# Shaping a minibinder against 3-dehydroquinate dehydratase

Target, 3-dehydroquinate dehydratase from Rhodanobacteraceae: MSIVAISGPHLPDQPPLADARICRLWEKAQAAGMDFEWHPCADFAEVANCLASCNTTADLVVLDVDAAELPDTCAAPVRNALAALRAPYIEVHDRTGASDVSTLVPGHPSMVSVVIPGDPAAGYAMALSIGLRYLADTTRLAA

Starting minibinder, 82 residues: MKKPRLFDDGRGFVIEIDKDPDTGRTIIELYDPSGKLLIQLNINGFDRRAREDALAALADFVRPDDDNESFFYDFVKKFLKR

Predicted structure:
Amino acid sequence: MSIVAISGPHLPDQPPLADARICRLWEKAQAAGMDFEWHPCADFAEVANCLASCNTTADLVVLDVDAAELPDTCAAPVRNALAALRAPYIEVHDRTGASDVSTLVPGHPSMVSVVIPGDPAAGYAMALSIGLRYLADTTRLAA
Amino acid sequence: MKKPRLFDDGRGFVIEIDKDPDTGRTIIELYDPSGKLLIQLNINGFDRRAREDALAALADFVRPDDDNESFFYDFVKKFLKR
Repeated sequence: MSIVAISGPHLPDQPPLADARICRLWEKAQAAGMDFEWHPCADFAEVANCLASCNTTADLVVLDVDAAELPDTCAAPVRNALAALRAPYIEVHDRTGASDVSTLVPGHPSMVSVVIPGDPAAGYAMALSIGLRYLADTTRLAA
Repeated sequence: MKKPRLFDDGRGFVIEIDKDPDTGRTIIELYDPSGKLLIQLNINGFDRRAREDALAALADFVRPDDDNESFFYDFVKKFLKR
């Protein structure tokens, strides 16, 4: 089973996650027997493409995108990719003013939206913990 | 306009929990002793599995390296059973 994390473009003053923090996320997923993919996207067109490519391959998506930052030209591609996504997804934000992308697709709401102000690494770690519990329960019931 | 359920762990950390009866969405917020919001979870409230998994993750988040926080974890789990 696989978890795909999609990190959308952020404001210029927000540093990307350090490689060590990403590695800890990966190690946590591997310890639970799950594949983990990290996709840093430079723009929202890349976000839409990553979501579309995850449709049949991801069992869970962690999505770090502020819907308020979506340009008009990217809103429909992101909405369409999210509407077609079969996996459940968890949203992560590093501020309370961020907007959930699930508001674009009310028919496929996120499982959980996690806001940890000023600490994106903790946000991803929380989202991963929720996702791993969810996938572990699904695997146990299926077995 | 539901009143939140409050929990204080004696260190001044506060959990506020509310449920929107129209959407079933569960909103959980953790505050530090100064009243600063540390974490907000917005949970699809009609998914009991998602709610249980989110609350268990939150309990682990607020229980650092010390098992003295088991009361906090037990409180969160009791809320799930309601």

The site combines a target strand, V112 to I116, with a helical surface running from M126 to T138. The binder's fourth strand pairs with the target strand through backbone hydrogen bonds, while its first helix lies against the helical surface. Below, residues numbered 96 or higher belong to the target, and all others to the binder.

All structures and outcomes here are predicted by a model, and none is measured in an experiment. Each step mutates the running best, initially the starting design, and is compared with it.

## The binder's helix and neighboring strand

Step 1. What does A50G do in the binder's helix?

Prediction: It is expected to make little difference, so the running best stays. The methyl group of A50 rests against target M111, which glycine only grazes, and binder R49 loses its hydrogen bond to the Y134 backbone. These losses appear tolerable.

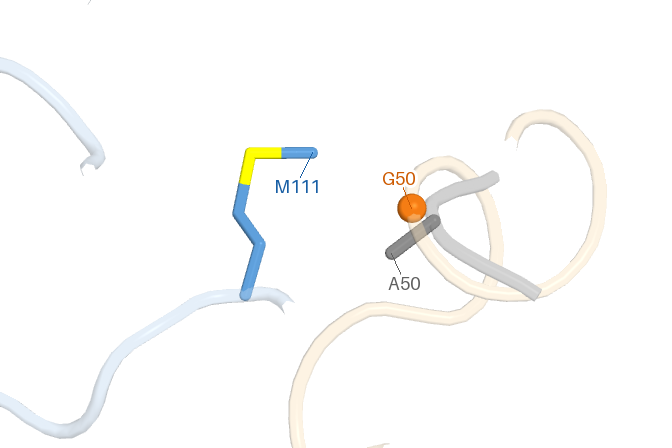
A50G beside target M111, with the old side chain gray, the new one orange and target residues blue, as in all close-ups. Each close-up shows one of several predicted models, with close polar atoms joined by dashes; the discussion ignores those that don't recur across predictions.

Step 2. How does L38N+Q40R+L58I+F61P fare across strand and helix?

Prediction: No real change is expected, and the set is not kept. R40 preserves the backbone hydrogen bond to target V115, and position 38 stays peripheral. Positions 58 and 61 lose touch with M126, the binder shifts, and R49 gives up its hydrogen bonds to Y134 and T138. The contacts do not explain why this costs so little.

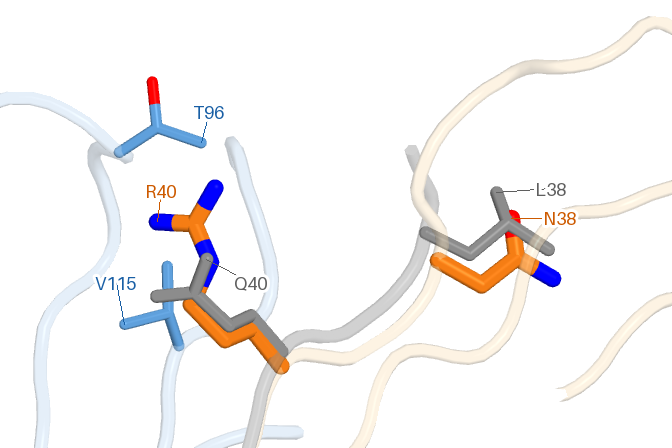
Q40R and L38N, with target T96 and V115.

Step 3. What about L38N alone?

Prediction: The mutation should be neutral, and L38 stays. Leucine and asparagine both merely brush target V115, I116 and P117, suggesting that this strand position does not need a hydrophobic side chain.

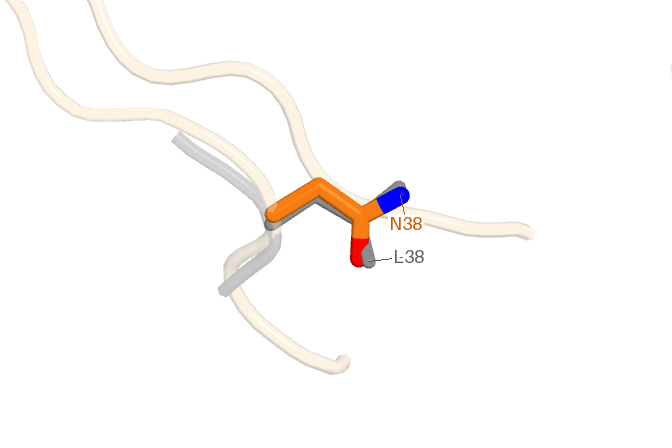
L38N, with no target residue near enough to draw.

Step 4. What follows from Q40L+R49I+L58W+F61I?

Prediction: This set is expected to hurt greatly and is discarded. L40 adds packing against target V115, but I49 cannot make arginine's hydrogen bonds to Y134 and T138. Positions 58 and 61 leave M126, the binder shifts, and its D53 and A56 no longer rest against R133. The helix seems to be unseated, though no single mutation can be blamed.

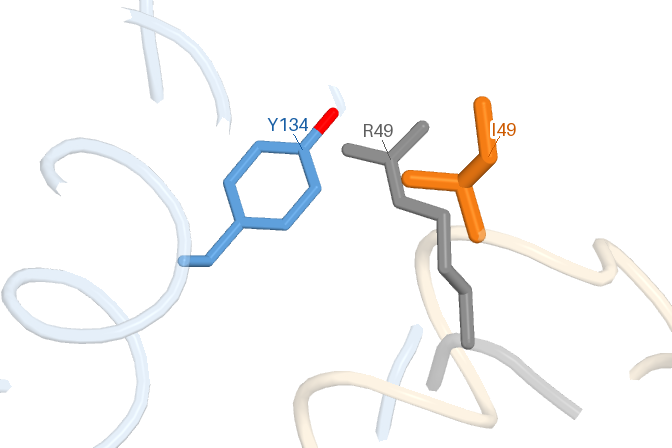
R49I near target Y134, with the old binder overlaid on the new pose.

Step 5. Does F61M alter the helix's fit?

Prediction: The design is expected to do about as well, so F61 remains. Flexible methionine keeps the hydrophobic contact with target M126 and also reaches A122. Elsewhere, binder R25 gains hydrogen bonds to S110 and N44 settles against M111, without a net benefit.

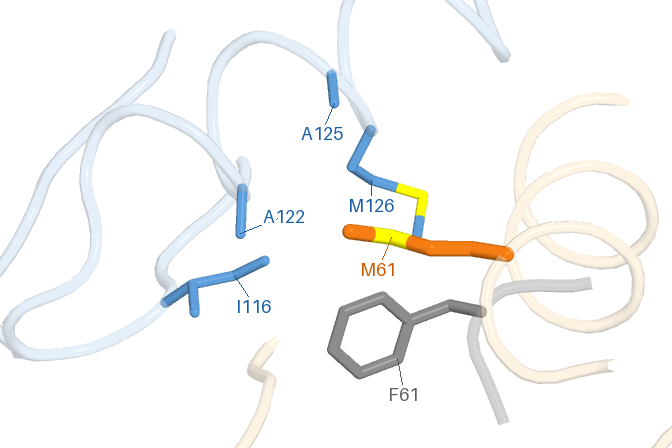
F61M among target I116, A122, A125 and M126.

Step 6. What is the effect of L38A+I39S+R49Y+F61N?

Prediction: Together they are expected to hurt, and none is kept. A38 remains peripheral. S39 and N61 still meet target I116 and M126, respectively, but put polar groups against hydrophobic side chains. Y49 loses the hydrogen bonds to Y134 and T138, while binder I43 leaves V112 and L41 gains M126. Poorer chemical matching may contribute, but the causes are not separated.

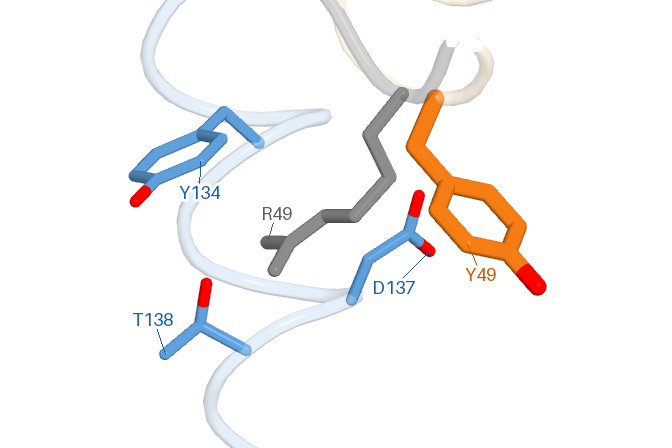
R49Y with target Y134, D137 and T138.

## Along the paired strands

Step 7. How does the strand respond to L38P?

Prediction: Proline is expected to hurt, so leucine stays. The faint contacts with target V115, I116 and P117 persist and do not explain the result. Since asparagine is tolerated here, the likely cause is the backbone: proline lacks an amide hydrogen and restricts the angles a strand can adopt.

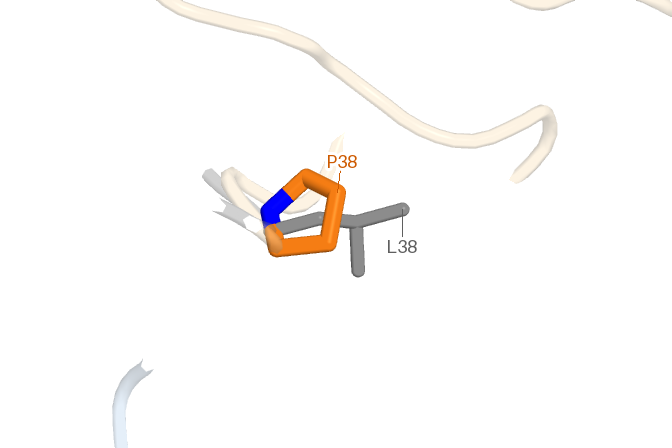
L38P, with no target residue within drawing range.

Step 8. What does N42H bring farther along the strand?

Prediction: Essentially no change is expected, and histidine is not adopted. The backbone hydrogen bond to target S113 survives, as it needs no particular side chain. Binder R25 gains a hydrogen bond to S110, with no evident advantage.

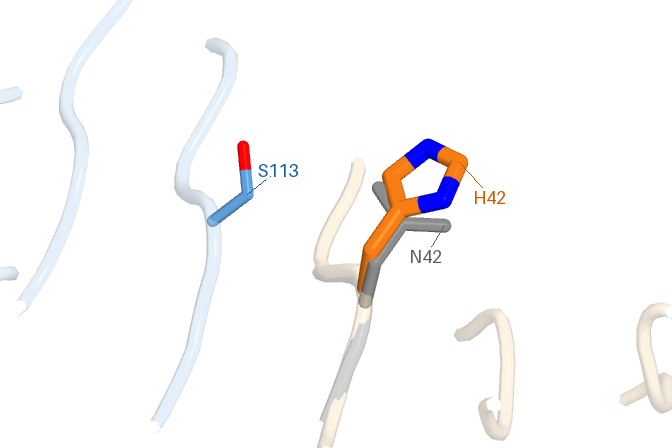
N42H opposite target S113.

Step 9. What does N42S bring at the same position?

Prediction: Serine is expected to help, and this design becomes the running best. The backbone bond to target S113 remains, binder R25 hydrogen-bonds to the side chain and backbone of S110, and N44 nestles against M111. A smaller residue may let this end of the strand settle better. However, F61M gains the same contacts without helping, so they are not a full explanation.

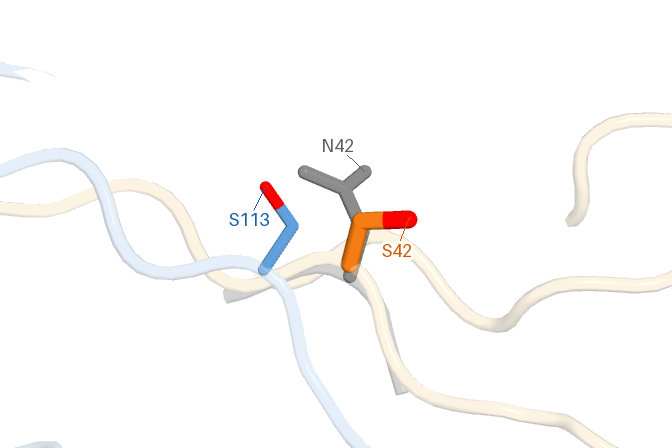
N42S opposite target S113.

Step 10. Does the charge introduced by N44D matter?

Prediction: The effect should be negligible, and N44 stays. Aspartate is shaped much like asparagine and keeps both the backbone hydrogen bond and the packing with target M111. Those seem to matter more here than charge.

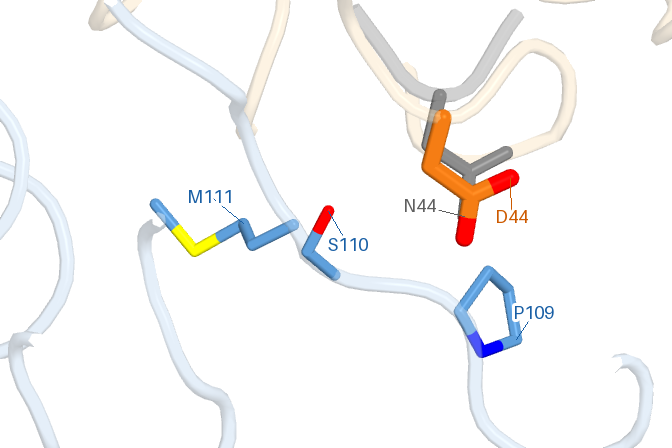
N44D beside target P109, S110 and M111.

Step 11. What happens with K2E+Q40H+N44D+D60A?

Prediction: The design is expected to stay level, leaving the running best unchanged. Loop position 2 has no lasting contact with the target, and D44 behaves as before. H40 keeps the backbone bond to V115 and adds side-chain contact, while A60 loses the salt bridge to target R133. Either that bridge is dispensable or the other mutations offset its loss.

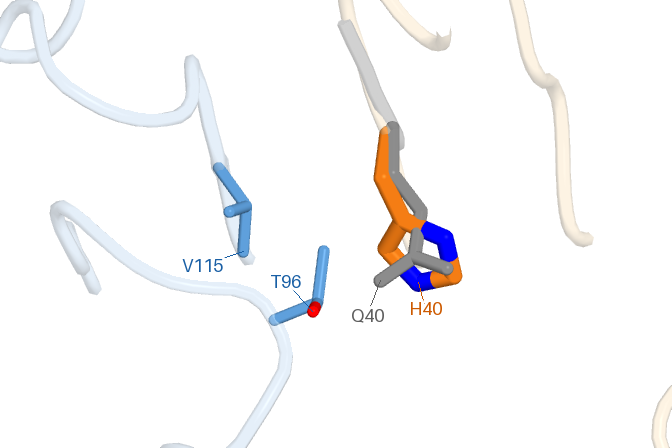
Q40H with target T96 and V115.

## Where the helices meet the strands

Step 12. What does A54L do in the binder's helix?

Prediction: It is expected to hurt, and alanine is retained. Leucine, like alanine, only skims target V112 and I130. Binder N44 loses its hold on M111 and R49 its bond to the Y134 backbone, although R25 gains contacts with D100 and S102, and L37 with P117. The extra bulk probably disturbs how the binder sits.

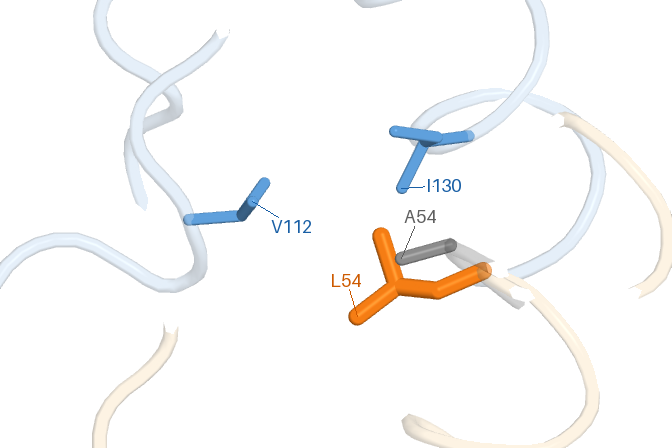
A54L facing target V112 and I130.

Step 13. How does L38V+I43Y+R49V+A50L compare?

Prediction: The combination is expected to hurt and is set aside. V38 remains marginal, and the larger Y43 and L50 still meet target V112 and M111, respectively. V49 loses the hydrogen bonds to Y134 and T138, and binder N44 again parts from M111. Crowding near M111 is plausible, but no mutation is isolated.

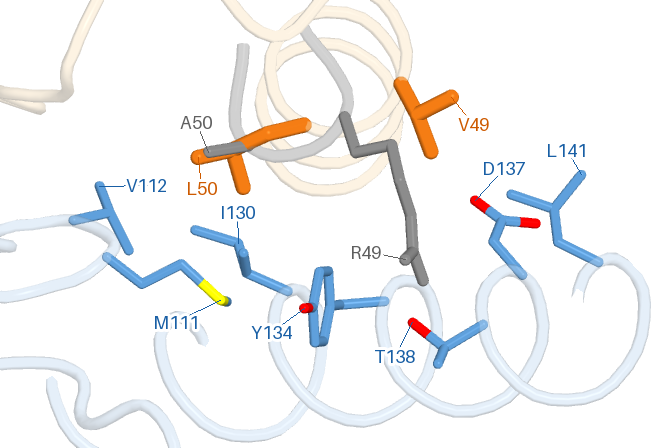
R49V and A50L with target M111, V112, I130, Y134, D137, T138 and L141.

Step 14. What comes of R25I+L38Y+L41A+A50G?

Prediction: These mutations are expected to hurt badly, so all are dropped. I25, on the binder's third strand, cannot hydrogen-bond to target S110 as arginine does, and A41 loses leucine's contact with V114. Y38 stays peripheral and G50 scarcely reaches M111. New contacts elsewhere, with P109, M126 and L141, do not compensate. Because A50G alone is neutral in the starting design, suspicion falls mainly on positions 25 and 41.

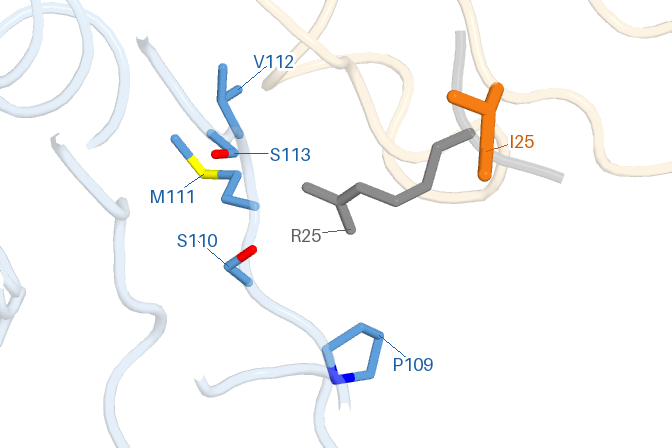
R25I beside target residues P109 to S113.

Step 15. What is the result of Q40R+D53A+F61Y+D65S?

Prediction: The set is expected to help and joins N42S in the running best. R40 keeps its backbone bond to target V115, lies against that side chain and hydrogen-bonds to the T96 backbone. A53 gives up a hydrogen bond to Y134 but still touches it and R133, and removes a negative charge near target D137. Y61 retains phenylalanine's contacts with I116 and M126, while loop position 65 stays off the interface. Less repulsion and arginine's reach may both contribute, though neither is tested alone.

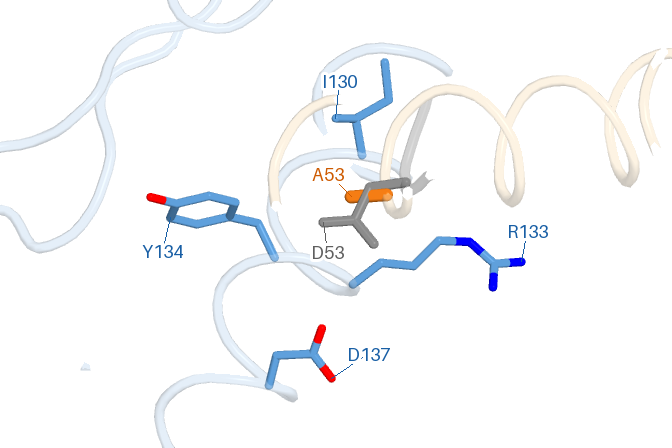
D53A with target I130, R133, Y134 and D137.

Step 16. Where does R25K+R40W+A54D+Y61R lead?

Prediction: It is expected to hurt severely, and the running best stands. K25 trades target S110 for D100 and S102, and W40 touches T96 without hydrogen-bonding to it. D54 leaves V112 and I130, and R61 leaves I116 and M126. The binder shifts, separating I39 from I116 and N44 from M111. Charges facing hydrophobic patches are a likely cause, since they are costly to remove from water.

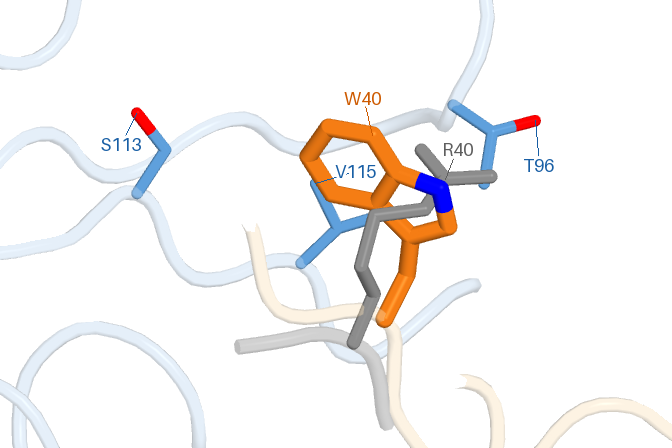
R40W with target T96, S113 and V115.

## Along the target helix

Step 17. What does G12P+I39V+A57S+D60S change?

Prediction: Overall it should be neutral, and it is not carried forward. Loop position 12 makes no lasting target contact, and the shorter V39 keeps I116 but loses M126. S60 gives up the salt bridge to R133, while S57 adds hydrogen bonds to S129, R133 and the I130 backbone. Gains and losses may cancel.

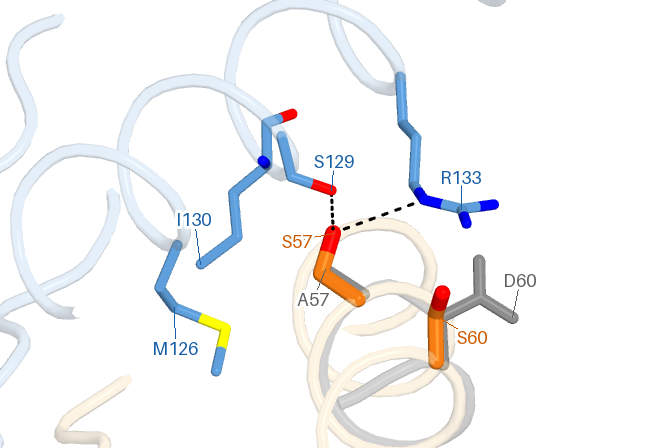
A57S and D60S with target M126, S129, I130 and R133.

Step 18. How does A54F fare?

Prediction: Phenylalanine is expected to hurt, so A54 remains. In the running best, alanine fits against target V112 and I130, whereas the ring only grazes I130. As with leucine, binder R25 gains D100 and S102 while N44 loses M111. The repeated pattern suggests a space suited to a small side chain.

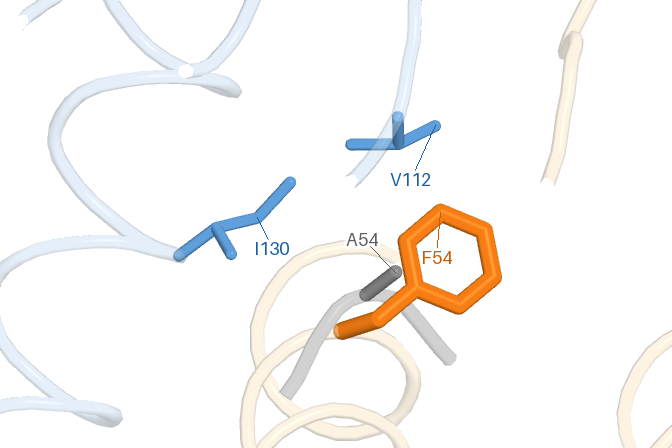
A54F facing target V112 and I130.

Step 19. What does reversing a charge with R49E do?

Prediction: Little change is expected, and R49 is kept. Glutamate still leans against target Y134 but loses the hydrogen bonds to Y134 and T138 and the packing with D137 and T138. Those contacts thus appear dispensable here, which cautions against blaming position 49 alone for steps 4, 6 and 13.

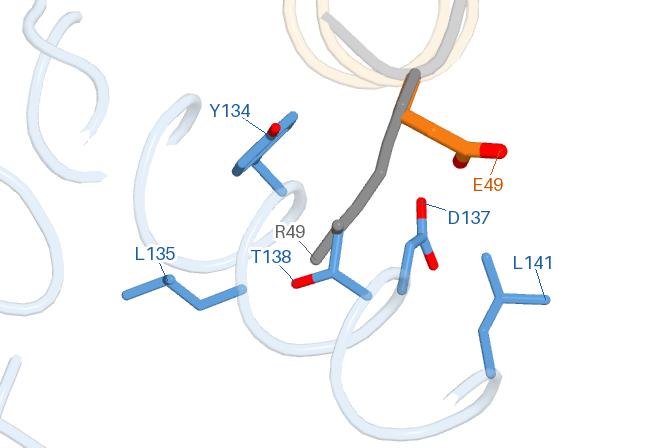
R49E with target Y134, L135, D137, T138 and L141.

## The whole interface

The overall best design comes from step 15 and carries Q40R+N42S+D53A+F61Y+D65S. It is predicted to be far better than the start, with a confidently modelled interface.

Final sequence: MKKPRLFDDGRGFVIEIDKDPDTGRTIIELYDPSGKLLIRLSINGFDRRAREAALAALADYVRPSDDNESFFYDFVKKFLKR

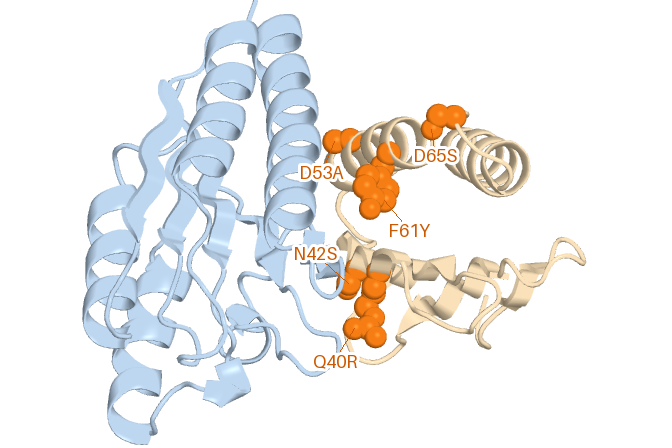
The final complex, with the target pale blue, the binder pale orange and side chains that differ from the start as orange spheres.

The predictions favor a binder strand whose backbone at positions 40, 42 and 44 pairs with target V115, S113 and M111. Serine at 42 is the only mutation expected to help on its own. Arginines at 25 and 40 add hydrogen bonds to the flanking target loops at S110 and T96, although their separate value is untested.

The hydrophobic surface formed by target V112, V114, I116, M126 and I130 appears best matched by binder I39 and L41, a small alanine at 54, and an aromatic residue or methionine at 61. Near target D137, the favored design has alanine in place of aspartate at 53. The polar contacts of binder R49 and D60 look important but seem negotiable.

The predictions argue against proline at strand position 38 and bulk at 54. Less directly, from combined mutations, they discourage charges at 54 and 61, polar replacement of I39, and stripping away the side chains of R25 and L41. Every variant that breaks the backbone bond between binder N44 and target M111 is expected to hurt, so that pairing is worth preserving.